Q: What stands out at this site on molybdopterin converting factor, subunit 1, from Bacillota?

The target is: MKIVVKLFATLRQGRFKVQSGIYPEAAKVQDIVEGLAIPPTDLGIIFVNGKSADLNRVLQEGDTLSIFPPVGGG

The starting minibinder is: SSLKKYLNPEEKDMYDDLRDAISIALGPKEKELINYYTERIMARALELGYSPKQVHAILMIILKPKKKGKSLKKRKKVIKKILDFLNSQ

The two are predicted to dock like this:
Amino acid sequence: MKIVVKLFATLRQGRFKVQSGIYPEAAKVQDIVEGLAIPPTDLGIIFVNGKSADLNRVLQEGDTLSIFPPVGGG
Amino acid sequence: SSLKKYLNPEEKDMYDDLRDAISIALGPKEKELINYYTERIMARALELGYSPKQVHAILMIILKPKKKGKSLKKRKKVIKKILDFLNSQ
């Protein structure tokens, strides 16, 4: 299953800006977040194909996942 | 669109983040409005010396009505208010 992952602002540090990856069928947003080692405190807003999503959202072939950090950061 | 080619790498990232946030907020079909607001908001933020953290705060304000499922009219109104605010500074 091919997913495009976009990381915004400080989430790119030590990672990437945009990456296309192959994931198991029925992978969740949570599985991707954990694989990227993004701590829960660094998760602000999550969109899948421009729609608000949470960690339990099951992804589909060709989905774009966009992850924003919270405001502030400290 | 012409602003982006004059930006340093950090500013290009802020520009791309802003454009992507506006595209999410308005829907990708609103290409003219996405271009219009991206260019004008980014230009004003740079003139005012906004940091990457301040630009990110703008992005989150832009995204909030979309996250809340507000109408397209409301989502457009919030972006316009941001630009009006920046222009008043």
């Amino acid at each position: 299953m091919k997913i495009v992952v976009k990381l915004f602002a400080t989430l790119r540090q030590g990672r990437f800006k945009v990456q296309s990856g192959i994931y198991p069928e029925a992978a969740k947003v949570q599985d991707i977040v954990e694989g990227l080692a993004i701590p829960p405190t660094d998760l602000g807003i999550i969109f899948v194909n421009g729609k608000s999503a949470d960690l339990n959202r099951v992804l589909q072939e060709g989905d774009t996942l966009s992850i924003f950090p919270p405001v502030g950061g400290g | 669109s012409s602003l982006k080619k004059y930006l340093n790498p950090e500013e290009k990232d802020m520009y791309d983040d802003l454009r992507d946030a506006i595209s999410i907020a308005l829907g990708p079909k609103e290409k003219e409005l996405i271009n219009y607001y991206t260019e004008r908001i980014m230009a004003r933020a740079l003139e005012l010396g906004y940091s990457p953290k301040q630009v990110h705060a703008i992005l989150m304000i832009i995204l909030k009505p979309k996250k809340k499922g507000k109408s397209l009219k409301k989502r457009k109104k919030v972006i316009k208010k941001i630009l009006d605010f920046l222009n008043s500074q």

A: A phenylalanine on a target strand, F68, which meets binder I24, H56 and L63. Nearby, aspartates on the binder's first helix pair with target K6, R12 and K17. All structures and binding outcomes here are computed, not measured.

Q: Binder E47, in helix 2, has no lasting target contact. Is E47K predicted to strengthen or weaken binding?

A: Predicted to strengthen it, so this mutant becomes the current lead. K47 makes no lasting contact either, leaving the gain unexplained.

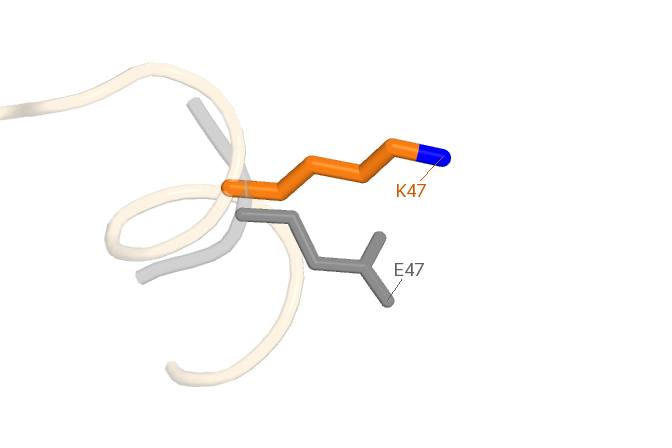
E47K, with no target residue near enough to draw; close-ups show old side chains gray, new ones orange and target residues blue. Only one of the repeated predictions is pictured each time, with dashes for its possible hydrogen bonds; the description keeps to bonds found in a majority of the models.

Q: Binder H56, in helix 3, rests against target A9, F68 and P69 and hydrogen-bonds to the P69 backbone. Is binding impaired by H56K?

A: Yes, severely, in the prediction. No reliable bound arrangement emerges. A flexible lysine probably cannot reproduce the ring's combination of flat packing and a well-aimed hydrogen bond.

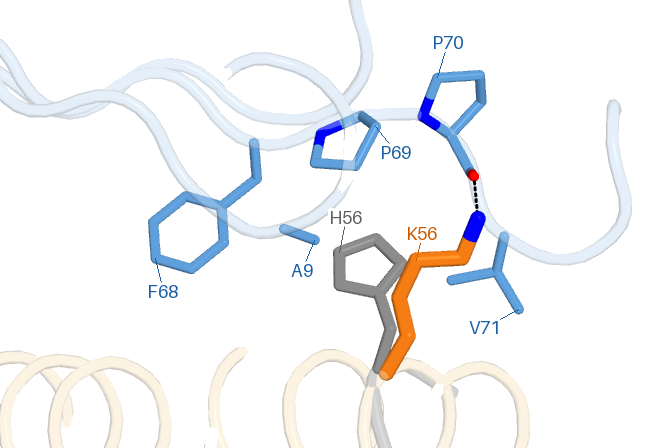
H56K beside target A9, F68 and P69.

Q: In binder helix 1, D13 and D16 form salt bridges with target K17, and D13 also touches R12. In helix 3, L63 meets target F47 and F68. Are D13Q, D16Y and L63Y together favourable or unfavourable?

A: Strongly unfavourable for predicted binding, with no dependable placement of the binder. Losing two charges and adding a hydroxyl at an aromatic patch could both contribute.

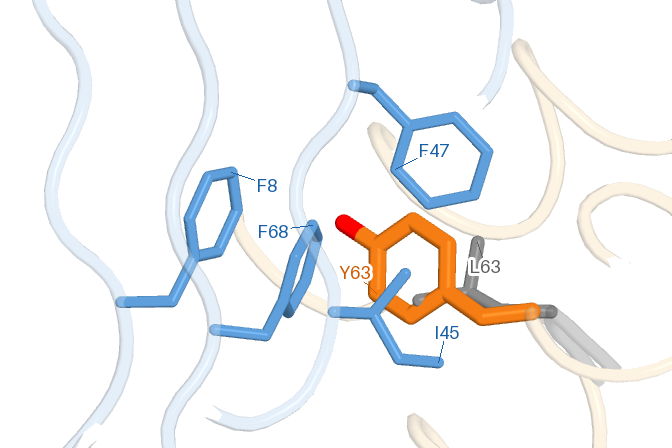
L63Y overlaid on the lead's pose, near target F47 and F68.

Q: I'm considering ordering D16V, L59Y and K67E together. Binder D16 pairs with target K17, while L59 and K67, in helix 3, graze target F68 and touch I45, respectively. Does it bind better or worse than the current lead?

A: Neither; predicted binding is about the same, so the lead stays. V16 touches target K17 without a salt bridge, Y59 meets F68, and E67 keeps I45. Binder H56 and A57 gain target V71, while H56 loses F68. These shifts may offset one another.

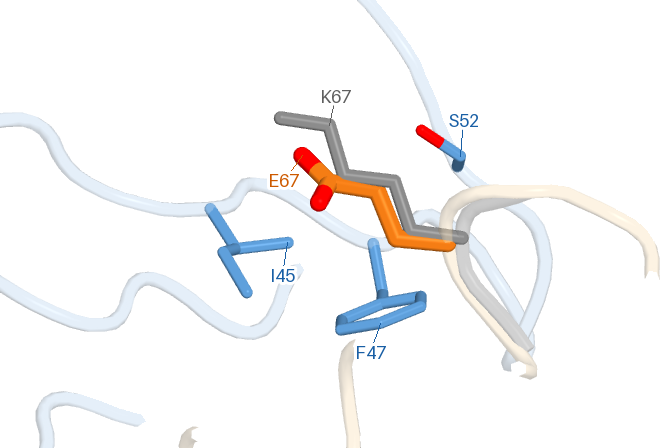
K67E beside target I45, F47 and S52.

Q: Does L59K alone, at that glancing contact with target F68, strengthen or weaken predicted binding?

A: It is predicted to weaken it greatly, and the bound arrangement is uncertain. The likely cost is partly burying a charge beside a nonpolar ring.

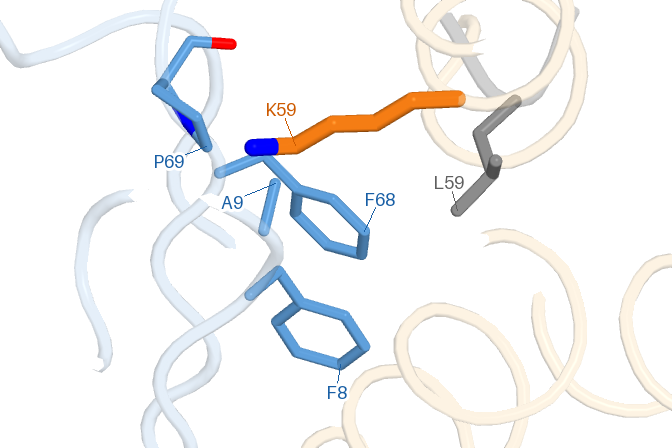
L59K overlaid on the lead's pose, near target F8 and F68.

Q: Binder K53, in helix 3, touches target G72. Does K53P impair binding?

A: Not at all; predicted binding is enhanced, and K53P joins E47K in the current lead. P53 has no persistent target contact. Proline may steady the beginning of the helix, but the contacts don't explain the gain.

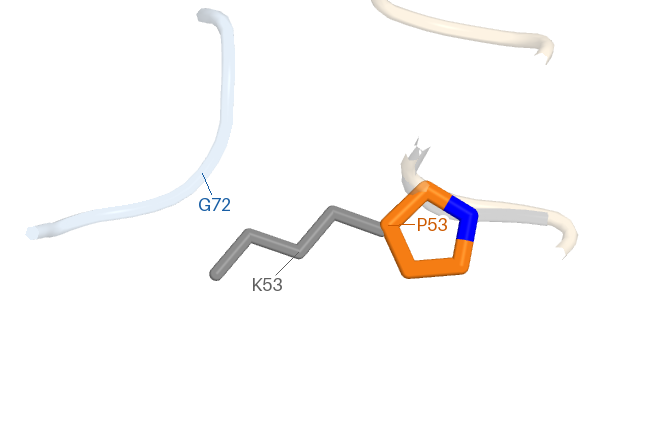
K53P beside target G72.

Q: Binder K47 has no stable contact with the target. Is reverting it, K47E, favourable or unfavourable?

A: Neither; it looks neutral in the prediction, and the lead keeps K47. Lysine's earlier advantage doesn't reappear with P53 present, which cautions against reading a firm charge preference here.

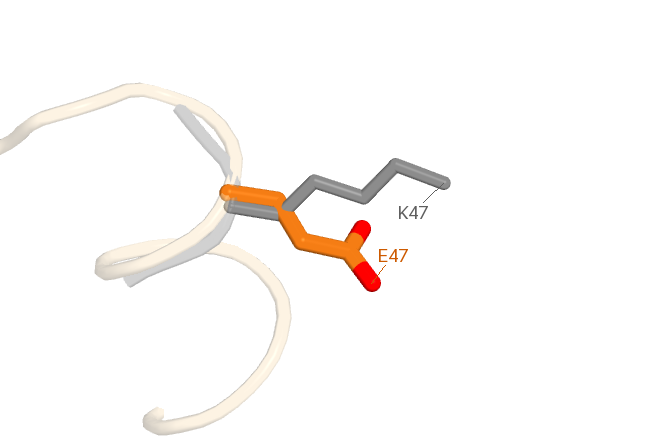
K47E, with no target residue close enough to show.

Q: Binder D20, in helix 1, pairs with target K6 and touches F8. In helix 3, A57 grazes target V71, and M60 meets I45 and V71. Would a mutant with D20Y, A57R and M60S bind better or worse?

A: Worse; predicted binding drops sharply, and no convincing complex forms. A lost salt bridge, a crowded arginine and reduced nonpolar packing are all plausible causes.

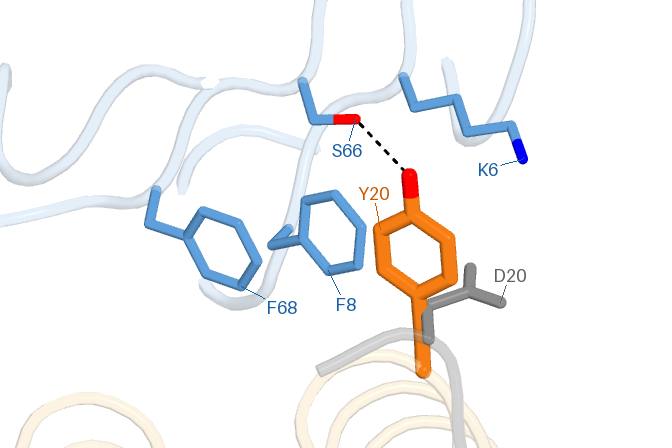
D20Y beside target K6, F8 and F68.

Q: Binder I24, in helix 1, touches target F47, G50 and F68. Binder L63 shares both rings, and A57 skims target V71. Should I24R, A57G and L63K strengthen or weaken binding?

A: They are predicted to weaken it greatly, leaving the binder's position unresolved. Two charges probably suit the aromatic patch poorly, and glycine may loosen the helix.

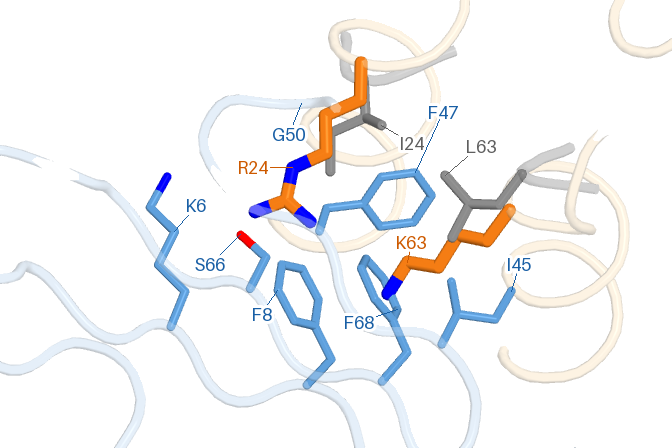
I24R and L63K overlaid on the lead's pose, near target F47, G50 and F68.

Q: Is binding impaired by L63R alone, replacing the leucine against target F47 and F68?

A: Yes, heavily, by prediction, with no trustworthy pose. This isolates position 63 and suggests that those rings need a nonpolar partner there.

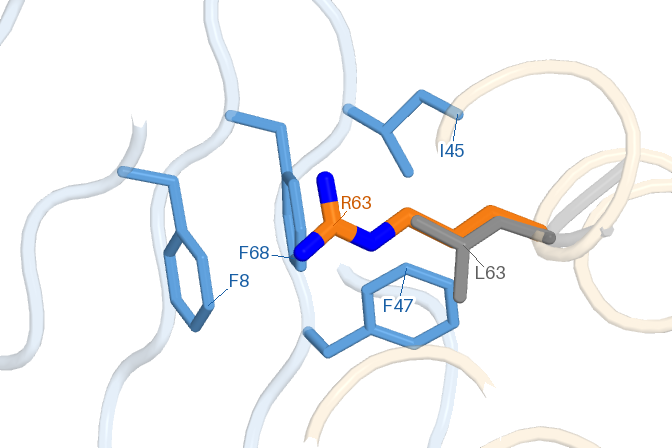
L63R overlaid on the lead's pose, near target I45, F47 and F68.

Q: Binder D13 touches target R12 and pairs with K17. Is D13Q by itself favourable or unfavourable?

A: Very unfavourable, as modelled, and the binder finds no reliable position. Glutamine is longer and uncharged, so this basic patch probably needs the carboxylate. This replacement alone could account for the earlier result with D16Y and L63Y.

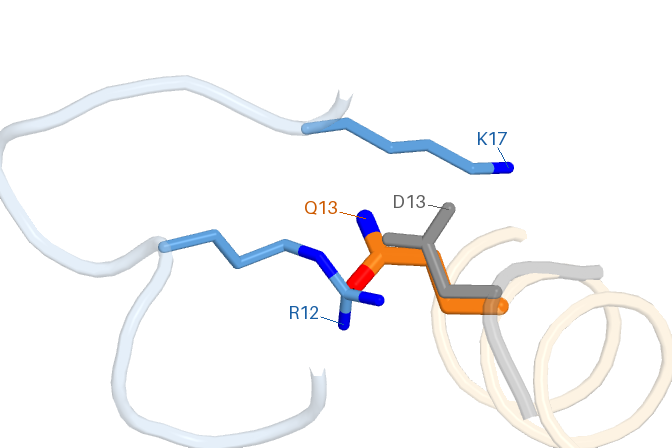
D13Q beside target R12 and K17.

Q: Suppose I order D13W, D17E and I24M together. Binder D17, in helix 1, touches target F8, hydrogen-bonds to the A9 backbone and pairs with R12. D13 meets target R12 and K17, and I24 the aromatic patch. Better or worse?

A: Much worse; predicted binding drops and no clear complex emerges. Losing the D13 charge is a likely contributor, so D17E and I24M cannot be judged separately.

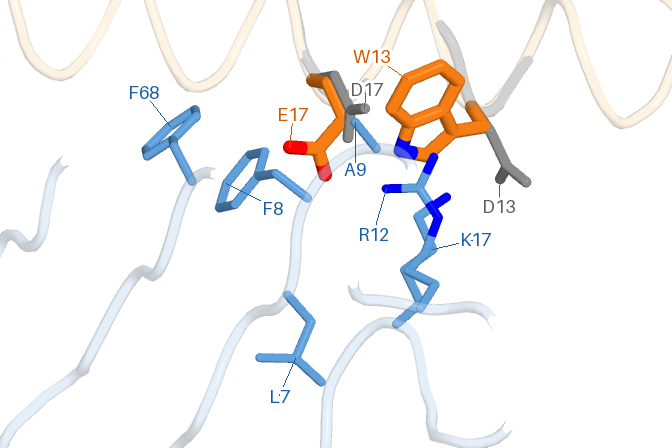
D13W and D17E overlaid on the lead's pose, near target F8, A9, R12 and K17.

Q: Binder M60 lies against target I45 and V71. Is M60V predicted to strengthen or weaken binding?

A: Predicted to weaken it greatly. V60 keeps V71 but loses I45, which binder L63 now touches. A short, branched side chain apparently lacks methionine's reach.

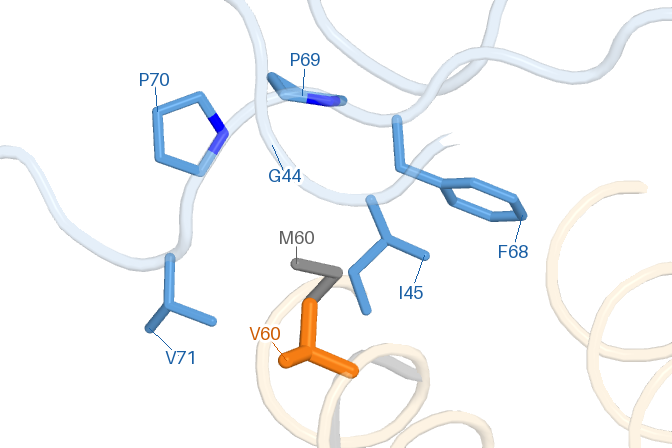
M60V beside target I45, F68 and V71.

Q: Binder D20 contacts target K6 and F8, while K77 and I79, in helix 4, have no regular target partner. Do D20E, K77E and I79L impair binding?

A: No, predicted binding is preserved, and the lead is unchanged. E20 retains both the K6 salt bridge and the F8 contact, suggesting room for a longer acid.

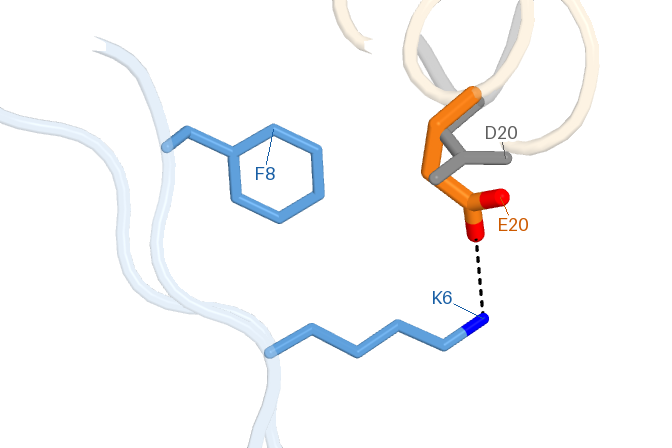
D20E beside target K6 and F8.

Q: Binder D20 pairs with target K6, its neighbour A21 brushes target F68, and K67 touches target I45. State whether D20Y, A21M and K67F together are favourable or unfavourable.

A: Highly unfavourable in the prediction, without a credible pose. Both mutants containing D20Y fare badly, which casts suspicion on losing the acid, though neither isolates it. Added bulk at 21 could also crowd the interface.

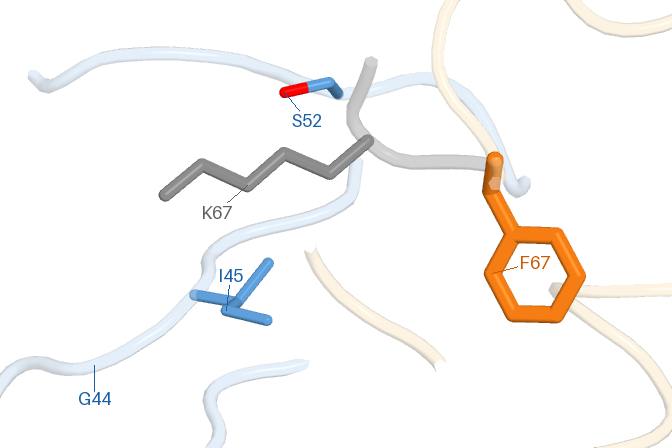
K67F overlaid on the lead's pose, near target G44, I45 and S52.

Q: Binder D17 engages target F8, A9 and R12, while I24 and helix 3's K66 share target F47. If I order D17N, I24V and K66Q together, is binding better or worse?

A: Far worse, as predicted, and the new contacts are uncertain. Asparagine cannot form the R12 salt bridge and valine offers less packing surface, but their effects cannot be separated.

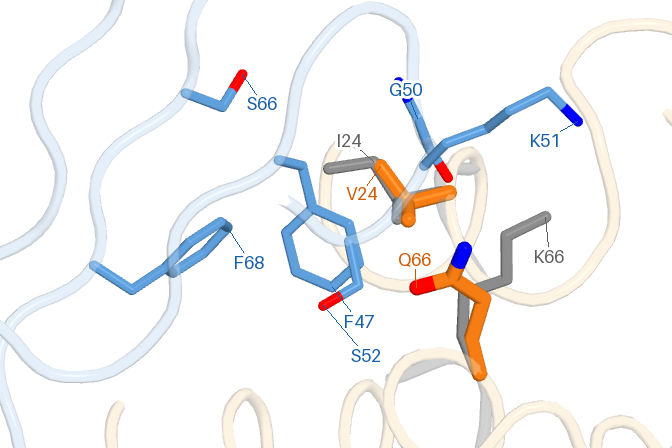
I24V and K66Q overlaid on the lead's pose, near target F47, G50 and F68.

Q: Binder L59 only grazes target F68; E32 in helix 2 and K74 in helix 4 make no sustained target contact. Do E32Y, L59V and K74E strengthen or weaken binding?

A: They are predicted to strengthen it, and all three enter the current lead. V59 and binder M60 now both rest against F68, while Y32 and E74 stay out of regular contact. Closer packing may explain the gain, though no replacement is tested alone.

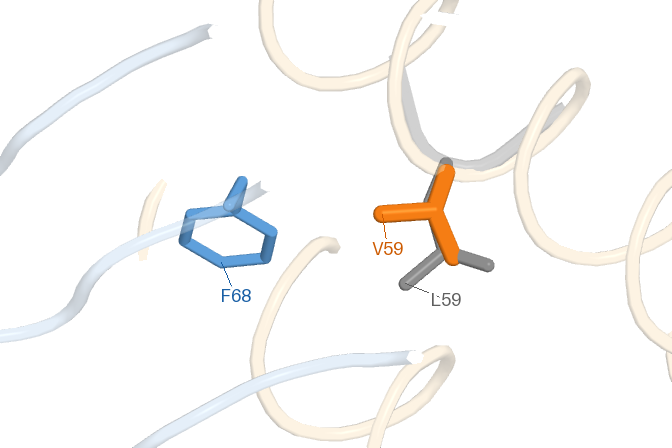
L59V beside target F68.

Q: Binder S1, in a loop, has no steady partner, D16 touches and pairs with target K17, and M60 now meets target G44, I45, F68 and V71. Is binding impaired by S1N, D16E and M60I?

A: Yes, predicted binding is impaired. N1 gains no contact, E16 keeps only the salt bridge, and I60 loses G44 and F68. As with M60V, branching may fit poorly, although the other replacements could contribute.

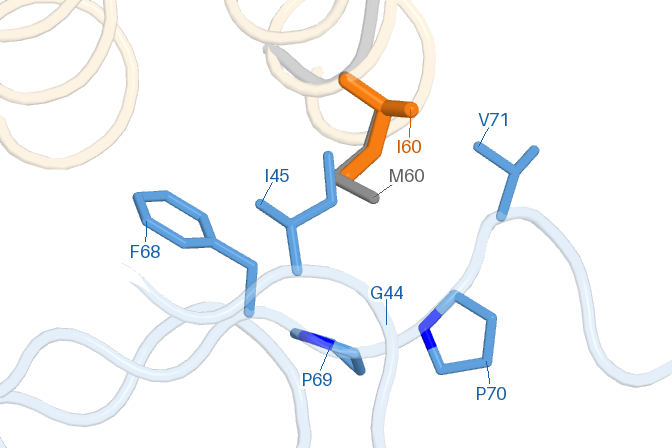
M60I beside target G44, I45, F68 and V71.

Q: Binder V59 sits against target F68. Is V59I favourable or unfavourable?

A: Neither; it is predicted to be neutral, so V59 stays. I59 keeps F68, although binder M60 loses that ring and D13 loses a salt bridge to target R12. Either branched side chain seems acceptable here.

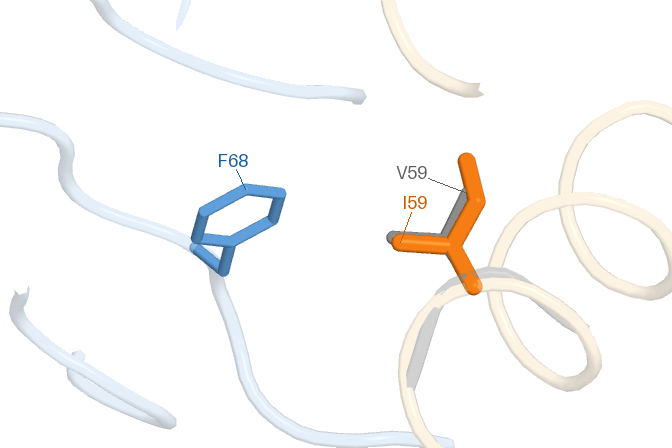
V59I beside target F68.

Q: Which design comes out best overall?

A: The one carrying E32Y, E47K, K53P, L59V and K74E. It is predicted to bind far better than the start, with a confidently modelled interface.

Its sequence is: SSLKKYLNPEEKDMYDDLRDAISIALGPKEKYLINYYTERIMARALKLGYSPPQVHAIVMIILKPKKKGKSLKERKKVIKKILDFLNSQ

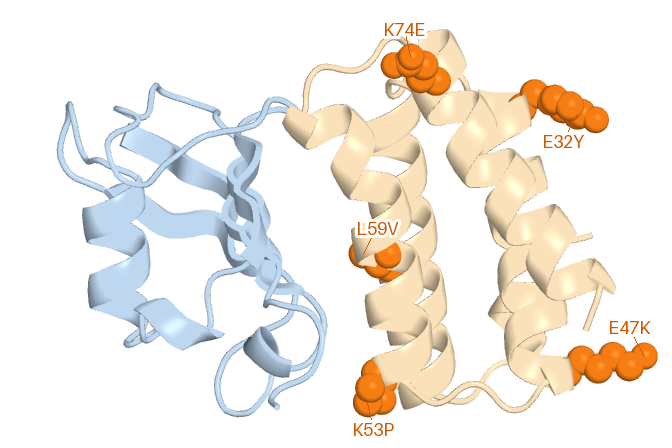
The final complex, with the target pale blue, the binder pale orange and side chains that differ from the start as orange spheres.

Q: What does this target want from a binder?

A: The predictions favour an acidic face on helix 1 beside a nonpolar patch. Binder D13, D17 and D20 complement target K17, R12 and K6. The evidence is clearest for D13; position 20 appears to accept glutamate, and the charge at 16 seems less important.

Around target F47 and F68, they favour nonpolar I24 and L63, with valine or isoleucine at 59. Binder H56 supplies a ring and a hydrogen bond to the target backbone, while M60 reaches across target G44, I45, F68 and V71. Proline is favoured at 53 despite making no lasting contact.

They argue against neutralising D13, exchanging H56 for lysine, putting a short or branched residue at 60, or bringing positive charge against the aromatic patch from 59 or 63.